# Nanobody design against a DUF1311 domain-containing protein

The target is the DUF1311 domain-containing protein from Phyllobacterium salinisoli.

Target sequence: MMRNATVAGLLFLGVMPALAETNNFDCNNALTQAEMDSCASQAYEAADAELNKVYKQVVAAMQAKDKAGPQANGDSGSALEALRQAQRAWISYRDRQCELAGLEARGGTMEPMLVSSCLARLTRSRTKQLKQILLSSER

Starting nanobody, numbered sequentially along the chain: EVQLVESGGGQVETGGSLRLSCQASGSTSDIEFMAWFRQRPGKEREFVATIMIGSGGATYGSSVKGRFTISRDNAKSTVYLQMNSLKPEDTAVYYCYADLEDDVSWGQGTQVTVSS

Computed backbone of the complex, before any changes:
Amino acid sequence: MMRNATVAGLLFLGVMPALAETNNFDCNNALTQAEMDSCASQAYEAADAELNKVYKQVVAAMQAKDKAGPQANGDSGSALEALRQAQRAWISYRDRQCELAGLEARGGTMEPMLVSSCLARLTRSRTKQLKQILLSSER
Amino acid sequence: EVQLVESGGGQVETGGSLRLSCQASGSTSDIEFMAWFRQRPGKEREFVATIMIGSGGATYGSSVKGRFTISRDNAKSTVYLQMNSLKPEDTAVYYCYADLEDDVSWGQGTQVTVSS
């Protein structure tokens, strides 16, 4: 149900990850803007992969919660639906906020670096929030 | 969290030089890269230079390339901007920027004024 199926880590994880995963480029040695852009993109791709892994765990936890709970007021209390709506809203927020961050270097070759760094940062933060939901569900 | 303190701004004649410093404090080991931006009067903030803290790789905006040099001293958690061959159009407030794993930080800015 992820509305943004074009999020790079979800649908394009398939056969050709070569530019992102198989590149032996050592980011401790990034010297050019193109290398710096690539490293920021790799950081985002890694953060996105971790988010998707954790999100699947939260989906399963919310499905279990919905099956175990009584239906007090119709479907307005569905934990899974609330999670899906929150994630969709968060994706829209992330993408717009990071467009804004990139505008500090508008039109230049540094712009993709700022966008990708922001995407990685917000994605890591969202993953921490989702992990807290899992911890609360285990208590 | 990282705090940034700029220094070294001031007034200089056309053709002169200034060296800006930006000292970072706090969780400085989390910094991935640092940069200088500037805001000229009546203009939007624009990119000046960036440096990767780990590698020392540096890039520059087209209007300053060849005249400005960004450098780092990781032991002091400090980044420098050496500005040579200054022009009146370099007059601006210069801001230090740090990009971390979990946050970004901006300094409060230092004024550079290049007189004709």

Every structure and binding effect here is a computed prediction, not a measurement.

## Trial 1: D102Q

The change D102Q, in the binder's CDR3, leaves predicted affinity about level. D102 forms a salt bridge with target K128, while the neutral glutamine only grazes target R121. The bridge therefore seems to contribute little, as is common for charge pairs exposed to water. The starting design remains the incumbent.

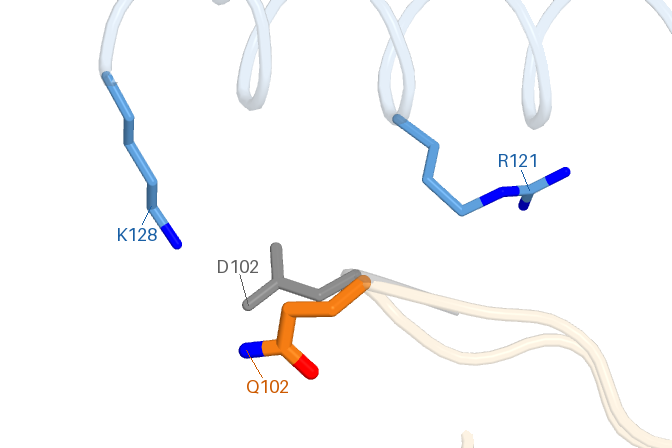
D102Q near target R121 and K128, with the old side chain in gray, the new one in orange and target residues in blue. The close-ups each come from a single predicted structure, whose polar contacts are dashed; some don't hold up in repeat predictions, and the text doesn't count them.

## Trial 2: V104I

With V104I in CDR3, the design ranks about the same as the incumbent. Valine just reaches target R121, and isoleucine, a carbon larger, rests against it. The closer fit brings no evident benefit, so valine stays.

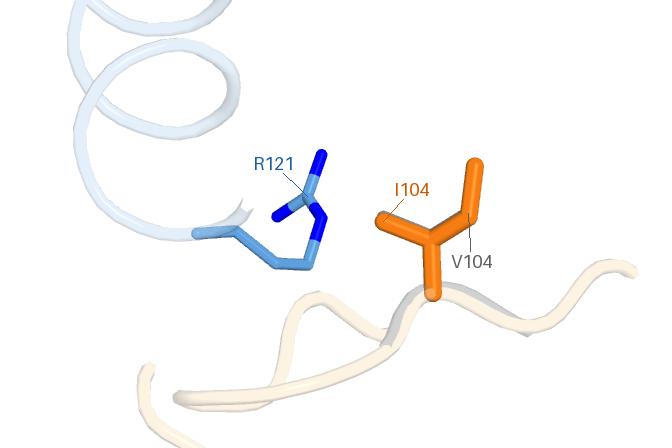
V104I beside target R121.

## Trial 3: A35L and T50Q

Together, A35L in CDR1 and T50Q in CDR2 make predicted affinity fall sharply. In the incumbent, T50 lies against target M110 and A35 brushes the same methionine. The variant cannot be placed on the target with confidence. Larger side chains may leave too little room for M110, though either change could be responsible.

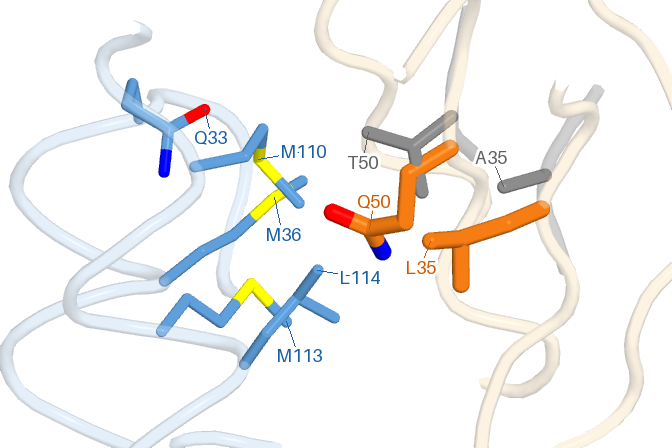
T50Q and A35L with target Q33, M36, M110, M113 and L114.

## Trial 4: G57Y

G57Y, in CDR2, ranks far worse than the incumbent. The glycine sits in light contact with target A30, L31 and M36, and the tyrosine variant yields no reliable bound model. There may be no space for a ring here, or the loop may need a backbone shape that glycine adopts most easily.

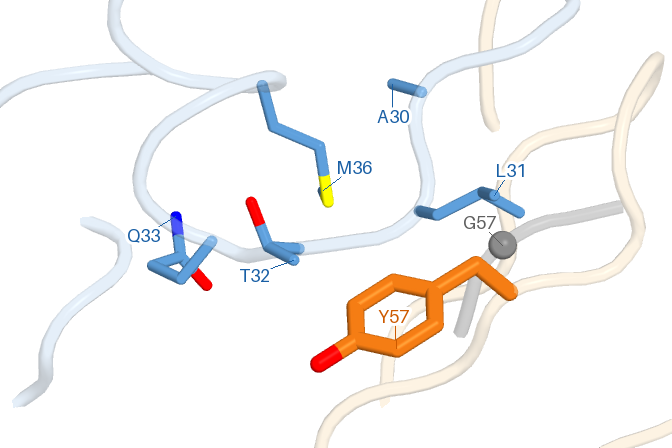
G57Y among target A30, L31, T32, Q33 and M36.

## Trial 5: T50Y and D102N

Predicted affinity falls when T50Y in CDR2 is paired with D102N in CDR3. Y50 keeps threonine's contact with target M110 and extends to M36 and M113, while binder T59 loses its hold on M36. N102 gives up the bridge to target K128 and skims R121 and R124. Since trial 1 tolerates an amide at 102, crowding by Y50 is the likelier cause, but it is not tested alone.

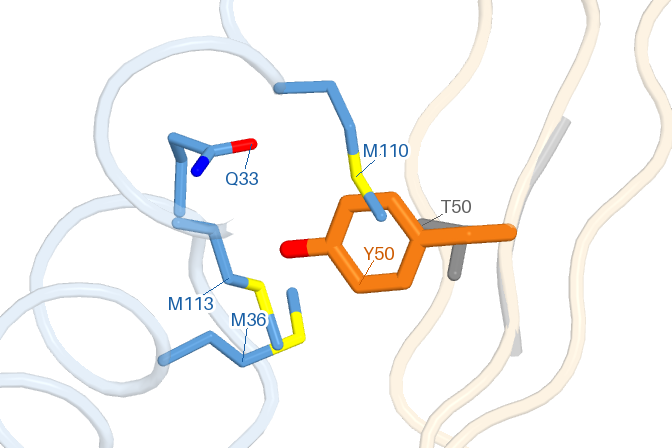
T50Y facing target Q33, M36, M110 and M113.

## Trial 6: D102Y

On making D102Y in CDR3, predicted affinity rises. The salt bridge to target K128 gives way to a tyrosine lying along R124, S125 and K128 of the target helix. Binder E32 also gains a salt bridge with R124. Arginine and lysine have long hydrocarbon stems, and covering them with a ring is plausibly worth more than the original charge pair. The D102Y design becomes the incumbent.

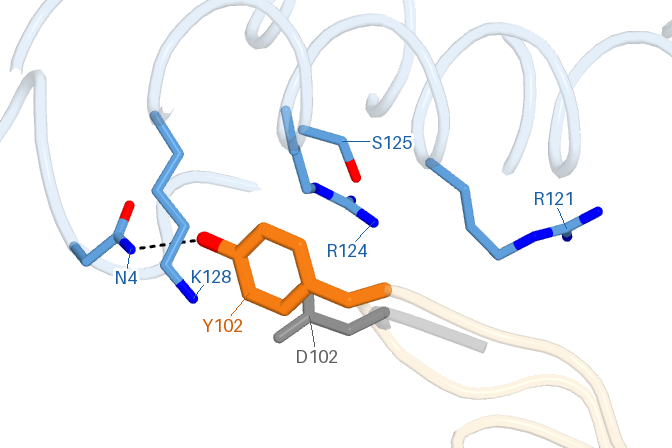
D102Y alongside target R121, R124, S125 and K128.

## Trial 7: Y102P

Y102P, at the same CDR3 position, ranks far worse. The tyrosine's contacts with target R124, S125 and K128 are replaced by a backbone hydrogen bond to R121. Binder E101 switches partners too, leaving target R124 to lean on R121 and pair with K128. Proline's constrained backbone probably reshapes the loop, on top of the loss of the ring.

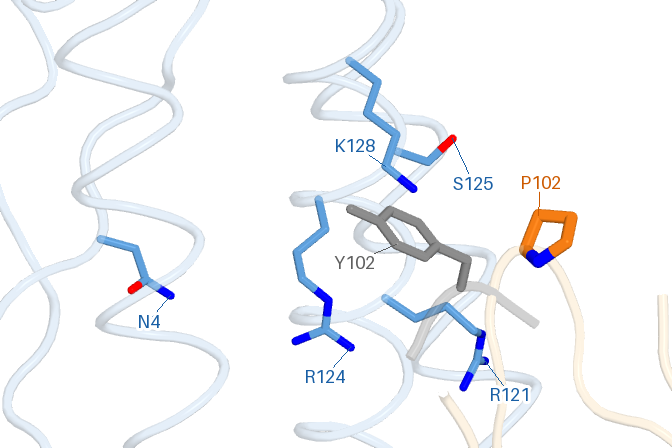
Y102P with target R121, R124, S125 and K128.

## Trial 8: L100D

The CDR3 change L100D ranks worse than the incumbent. Leucine and aspartate both make only marginal contact with target R121, so the interface does not explain the result. The leucine may help support the binder's own loop.

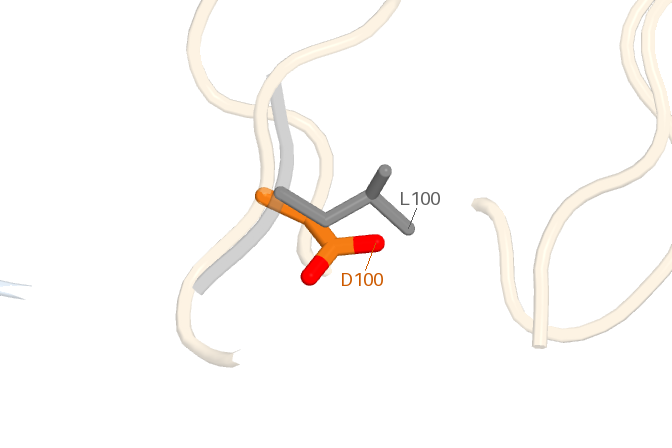
L100D, with no target residue near enough to be drawn.

## Trial 9: E101R and Y102D

Predicted affinity holds roughly steady under two CDR3 changes, E101R and Y102D. R101 keeps glutamate's backbone hydrogen bond and close contact with target R124, despite bringing like charges together. D102 trades the ring's contacts for the old bridge to target K128. Binder E32 loses its bridge to R124, and binder V104 comes away from R121.

Returning to aspartate should undo the gain of trial 6, so the tie suggests that R101 compensates. The incumbent keeps E101 and Y102.

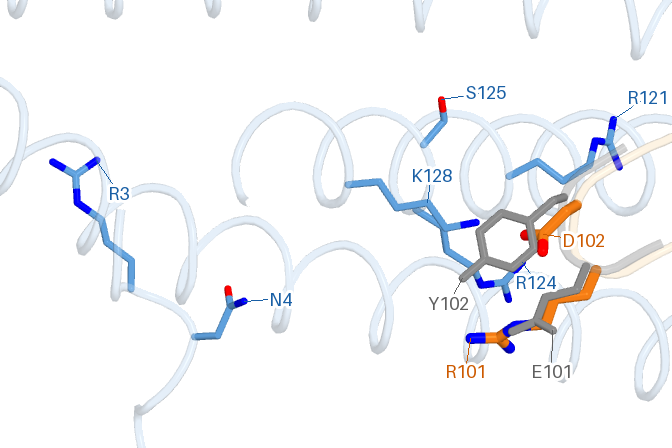
Y102D and E101R near target R121, R124, S125 and K128.

## Trial 10: Y97S

With Y97S, at the base of CDR3, predicted affinity falls steeply. The tyrosine rests on target L114, whereas serine finds no lasting partner. Binder F33 also loses contact with target M110, binder W106 with E104, and binder D99 drops its hydrogen bond to S117. A new backbone hydrogen bond between binder F47 and target E104 does not rescue the design. The ring appears to help seat this whole face.

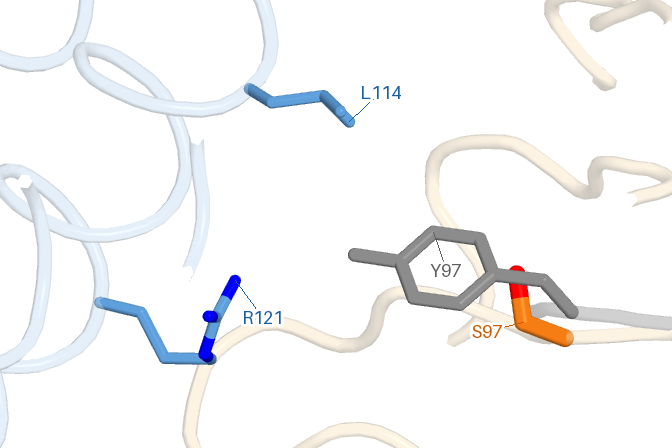
Y97S opposite target L114 and R121.

## Trial 11: D99Y

A design carrying D99Y in CDR3 ranks far worse. The aspartate hydrogen-bonds to target S117 and forms a salt bridge with R121, while the variant has no trustworthy binding arrangement. Tyrosine removes the charge and adds a bulky ring, and either could disrupt this polar site.

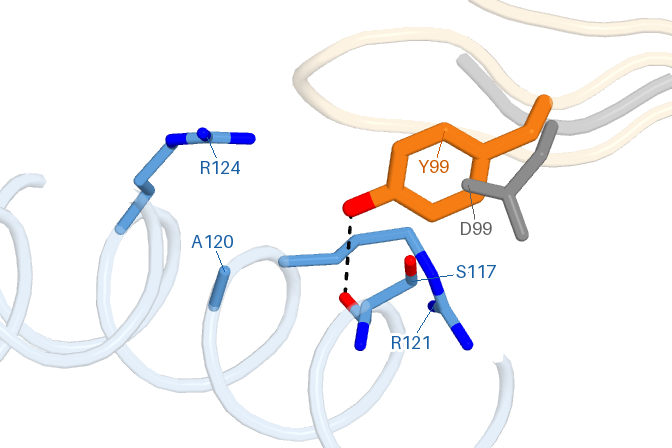
D99Y beside target S117, A120, R121 and R124.

## Trial 12: T59F and E101R

Combining T59F in CDR2 with E101R in CDR3 gives a design that ranks better. F59 loses threonine's hydrogen bond to target Q33 but stays against Q33 and M36, and it now reaches M110 and M113. Flexible, nonpolar methionines generally fit well around an aromatic ring. R101 again keeps the backbone hydrogen bond and contact with target R124, despite the shared positive charge. Elsewhere, binder S55 settles against target A30 and binder F47 leaves A105.

Better coverage of the methionines is a plausible reason, but trial 9 suggests that R101 can help as well, so the credit cannot be divided. Both changes join Y102 in the new incumbent.

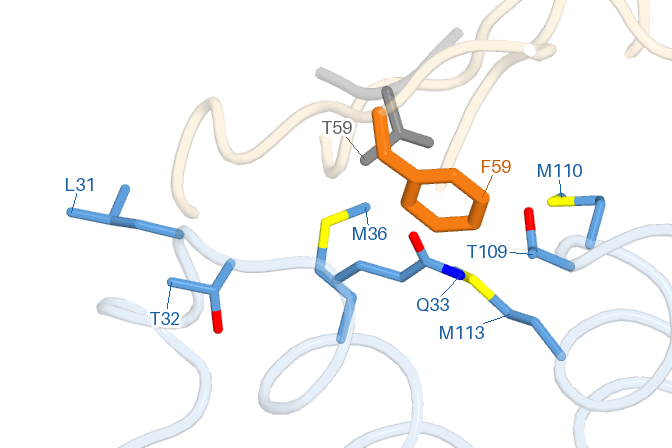
T59F among target Q33, M36, M110 and M113.

## Trial 13: F33N

Predicted affinity falls a long way with F33N in CDR1. The phenylalanine nestles against target M110, M113, L114 and S117, and without it the complex cannot be modelled confidently. A small polar amide is presumably a poor cover for this largely hydrophobic stretch of helix.

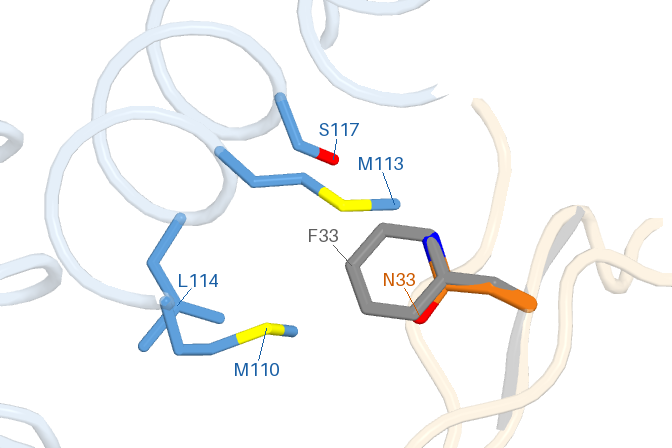
F33N, with the variant laid onto the earlier design's pose, near target M110, M113, L114 and S117.

## Trial 14: G54F and S55R

The neighbouring CDR2 changes G54F and S55R together rank far worse. Position 54 only brushes target N28, before and after. S55 fits against target N29 and A30 and hydrogen-bonds to the A30 backbone, while R55 lies along N28 and N29 and bonds to N29 instead. The bridge from binder E32 to target R124 also goes. Losing serine's close fit may be the cost, though losing glycine's flexibility could matter too.

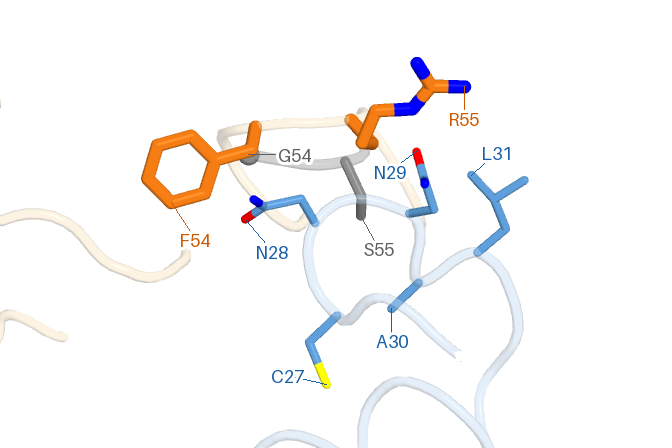
S55R and G54F beside the target loop from C27 to L31.

## Trial 15: S55I

S55I alone, in CDR2, brings a large fall in predicted affinity. Isoleucine touches target N29 and L31 and forms a backbone-to-backbone hydrogen bond with N28, but serine's bond to A30 is gone. More distant pairs also separate: binder E32, F33 and F59 lose target R124, S117 and M113, respectively. Read with trial 14, this suggests that a small hydroxyl side chain at 55 helps keep the binder aligned.

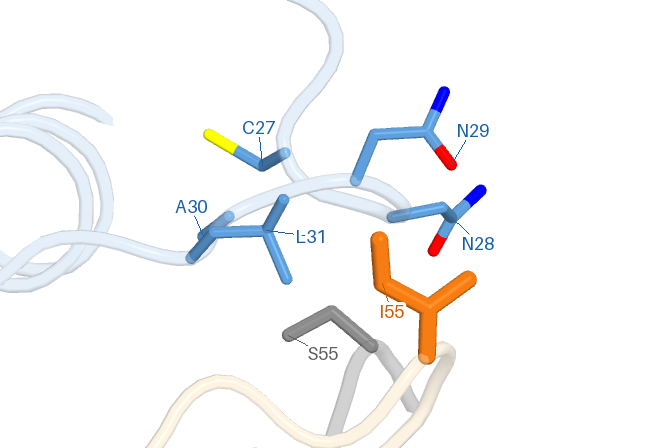
S55I next to target N28, N29, A30 and L31.

## Trial 16: D99E

D99E in CDR3 ranks about level with the incumbent. Glutamate preserves the salt bridge to target R121 and still touches S117, though without the hydrogen bond. Binder F37 gains contact with target L114. The negative charge seems to matter more than the bond to S117, and D99 is retained.

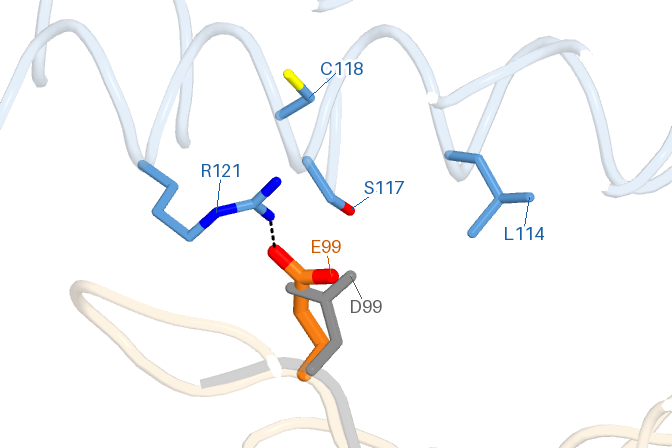
D99E with target L114, S117, C118 and R121.

## Trial 17: G57L and V104T

When G57L in CDR2 accompanies V104T in CDR3, predicted affinity falls heavily. L57 presses on target A30, L31 and M36, which glycine only grazes, and T104 keeps valine's contact with target R121. Binder F47 and M52 pick up target A105 and M113, respectively. However, binder S55 loses both N29 and its hydrogen bond to A30, and binder F33 loses S117.

As in trial 4, a side chain at 57 is the suspect, here perhaps prying S55 off the target loop. A contribution from V104T cannot be excluded.

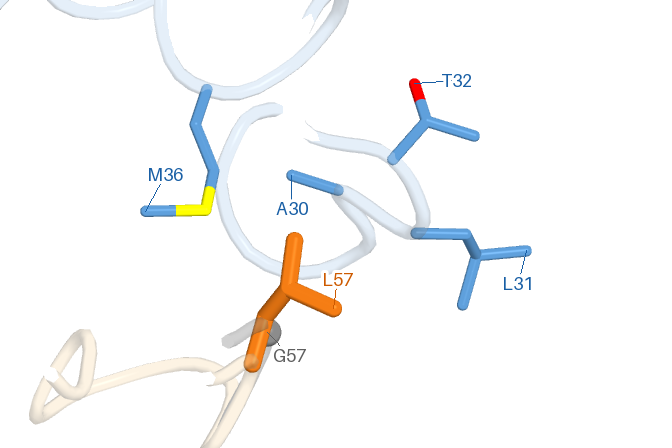
G57L against target A30, L31, T32 and M36.

## Trial 18: D99H and D103W

The CDR3 pair D99H and D103W ranks worse. H99 sits against target S117 and R121, hydrogen-bonding to R121 and to the S117 backbone, but the salt bridge is lost. Position 103 scarcely reaches R121 with either side chain. The missing charge at 99 would fit trials 11 and 16, although the two changes are not separated and both remove an acid near R121.

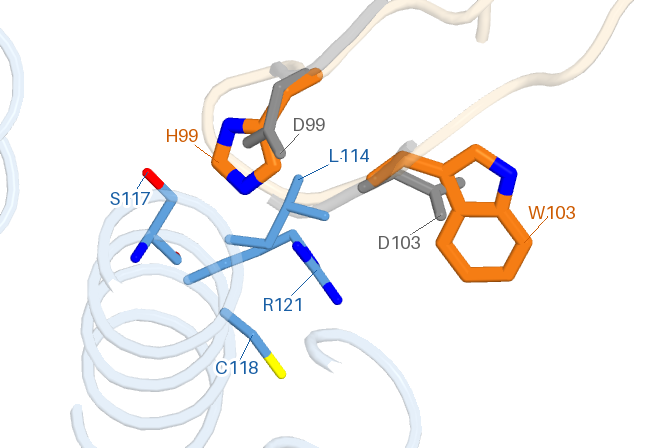
D99H and D103W near target L114, S117, C118 and R121.

## The final design

The best design is the incumbent from trial 12, carrying T59F, E101R and D102Y. It ranks far better than the start, and its interface is predicted with confidence.

Final sequence: EVQLVESGGGQVETGGSLRLSCQASGSTSDIEFMAWFRQRPGKEREFVATIMIGSGGAFYGSSVKGRFTISRDNAKSTVYLQMNSLKPEDTAVYYCYADLRYDVSWGQGTQVTVSS

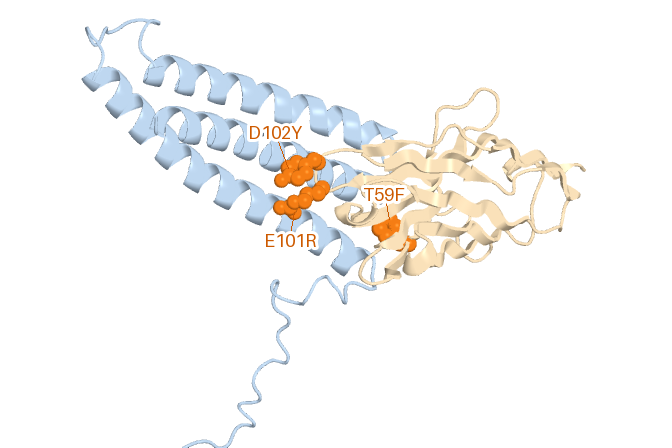
The whole final complex, with the target in pale blue, the binder in pale orange and the side chains changed by T59F, E101R and D102Y as orange spheres.

## What this target wants from a binder

The predictions favor aromatic cover for the target's hydrophobic patch of M36, M110, M113 and L114. Binder F33 and Y97 are each very costly to replace with a small polar residue, and F59 extends the cover, although its gain comes jointly with R101. Binder F47, T50 and M52 also line this patch. Nearby, framework F37, R45 and W106 meet target E104 and binder E44 pairs with target R106, but these contacts are untested.

Along the target's basic helix, the preferred chemistry depends on position. Binder 99 does best with an acid, aspartate or glutamate, facing target R121. At 102, a tyrosine spread over target R124, S125 and K128 outranks a salt bridge. At 101, the backbone hydrogen bond to R124 survives with either charge, so arginine is acceptable. Against the target loop from N28 to L31, the models favor small residues: serine at 55, bonded to the A30 backbone, and glycine at 57.

The predictions argue against bulky side chains at 55 and 57, rings in place of the acid at 99, aspartate at 100 and proline at 102. Enlarging 35, 50 or 54 also looks unpromising, on the evidence of paired changes only. Added contact tends not to raise predicted affinity when it comes at the expense of neighbours that already fit.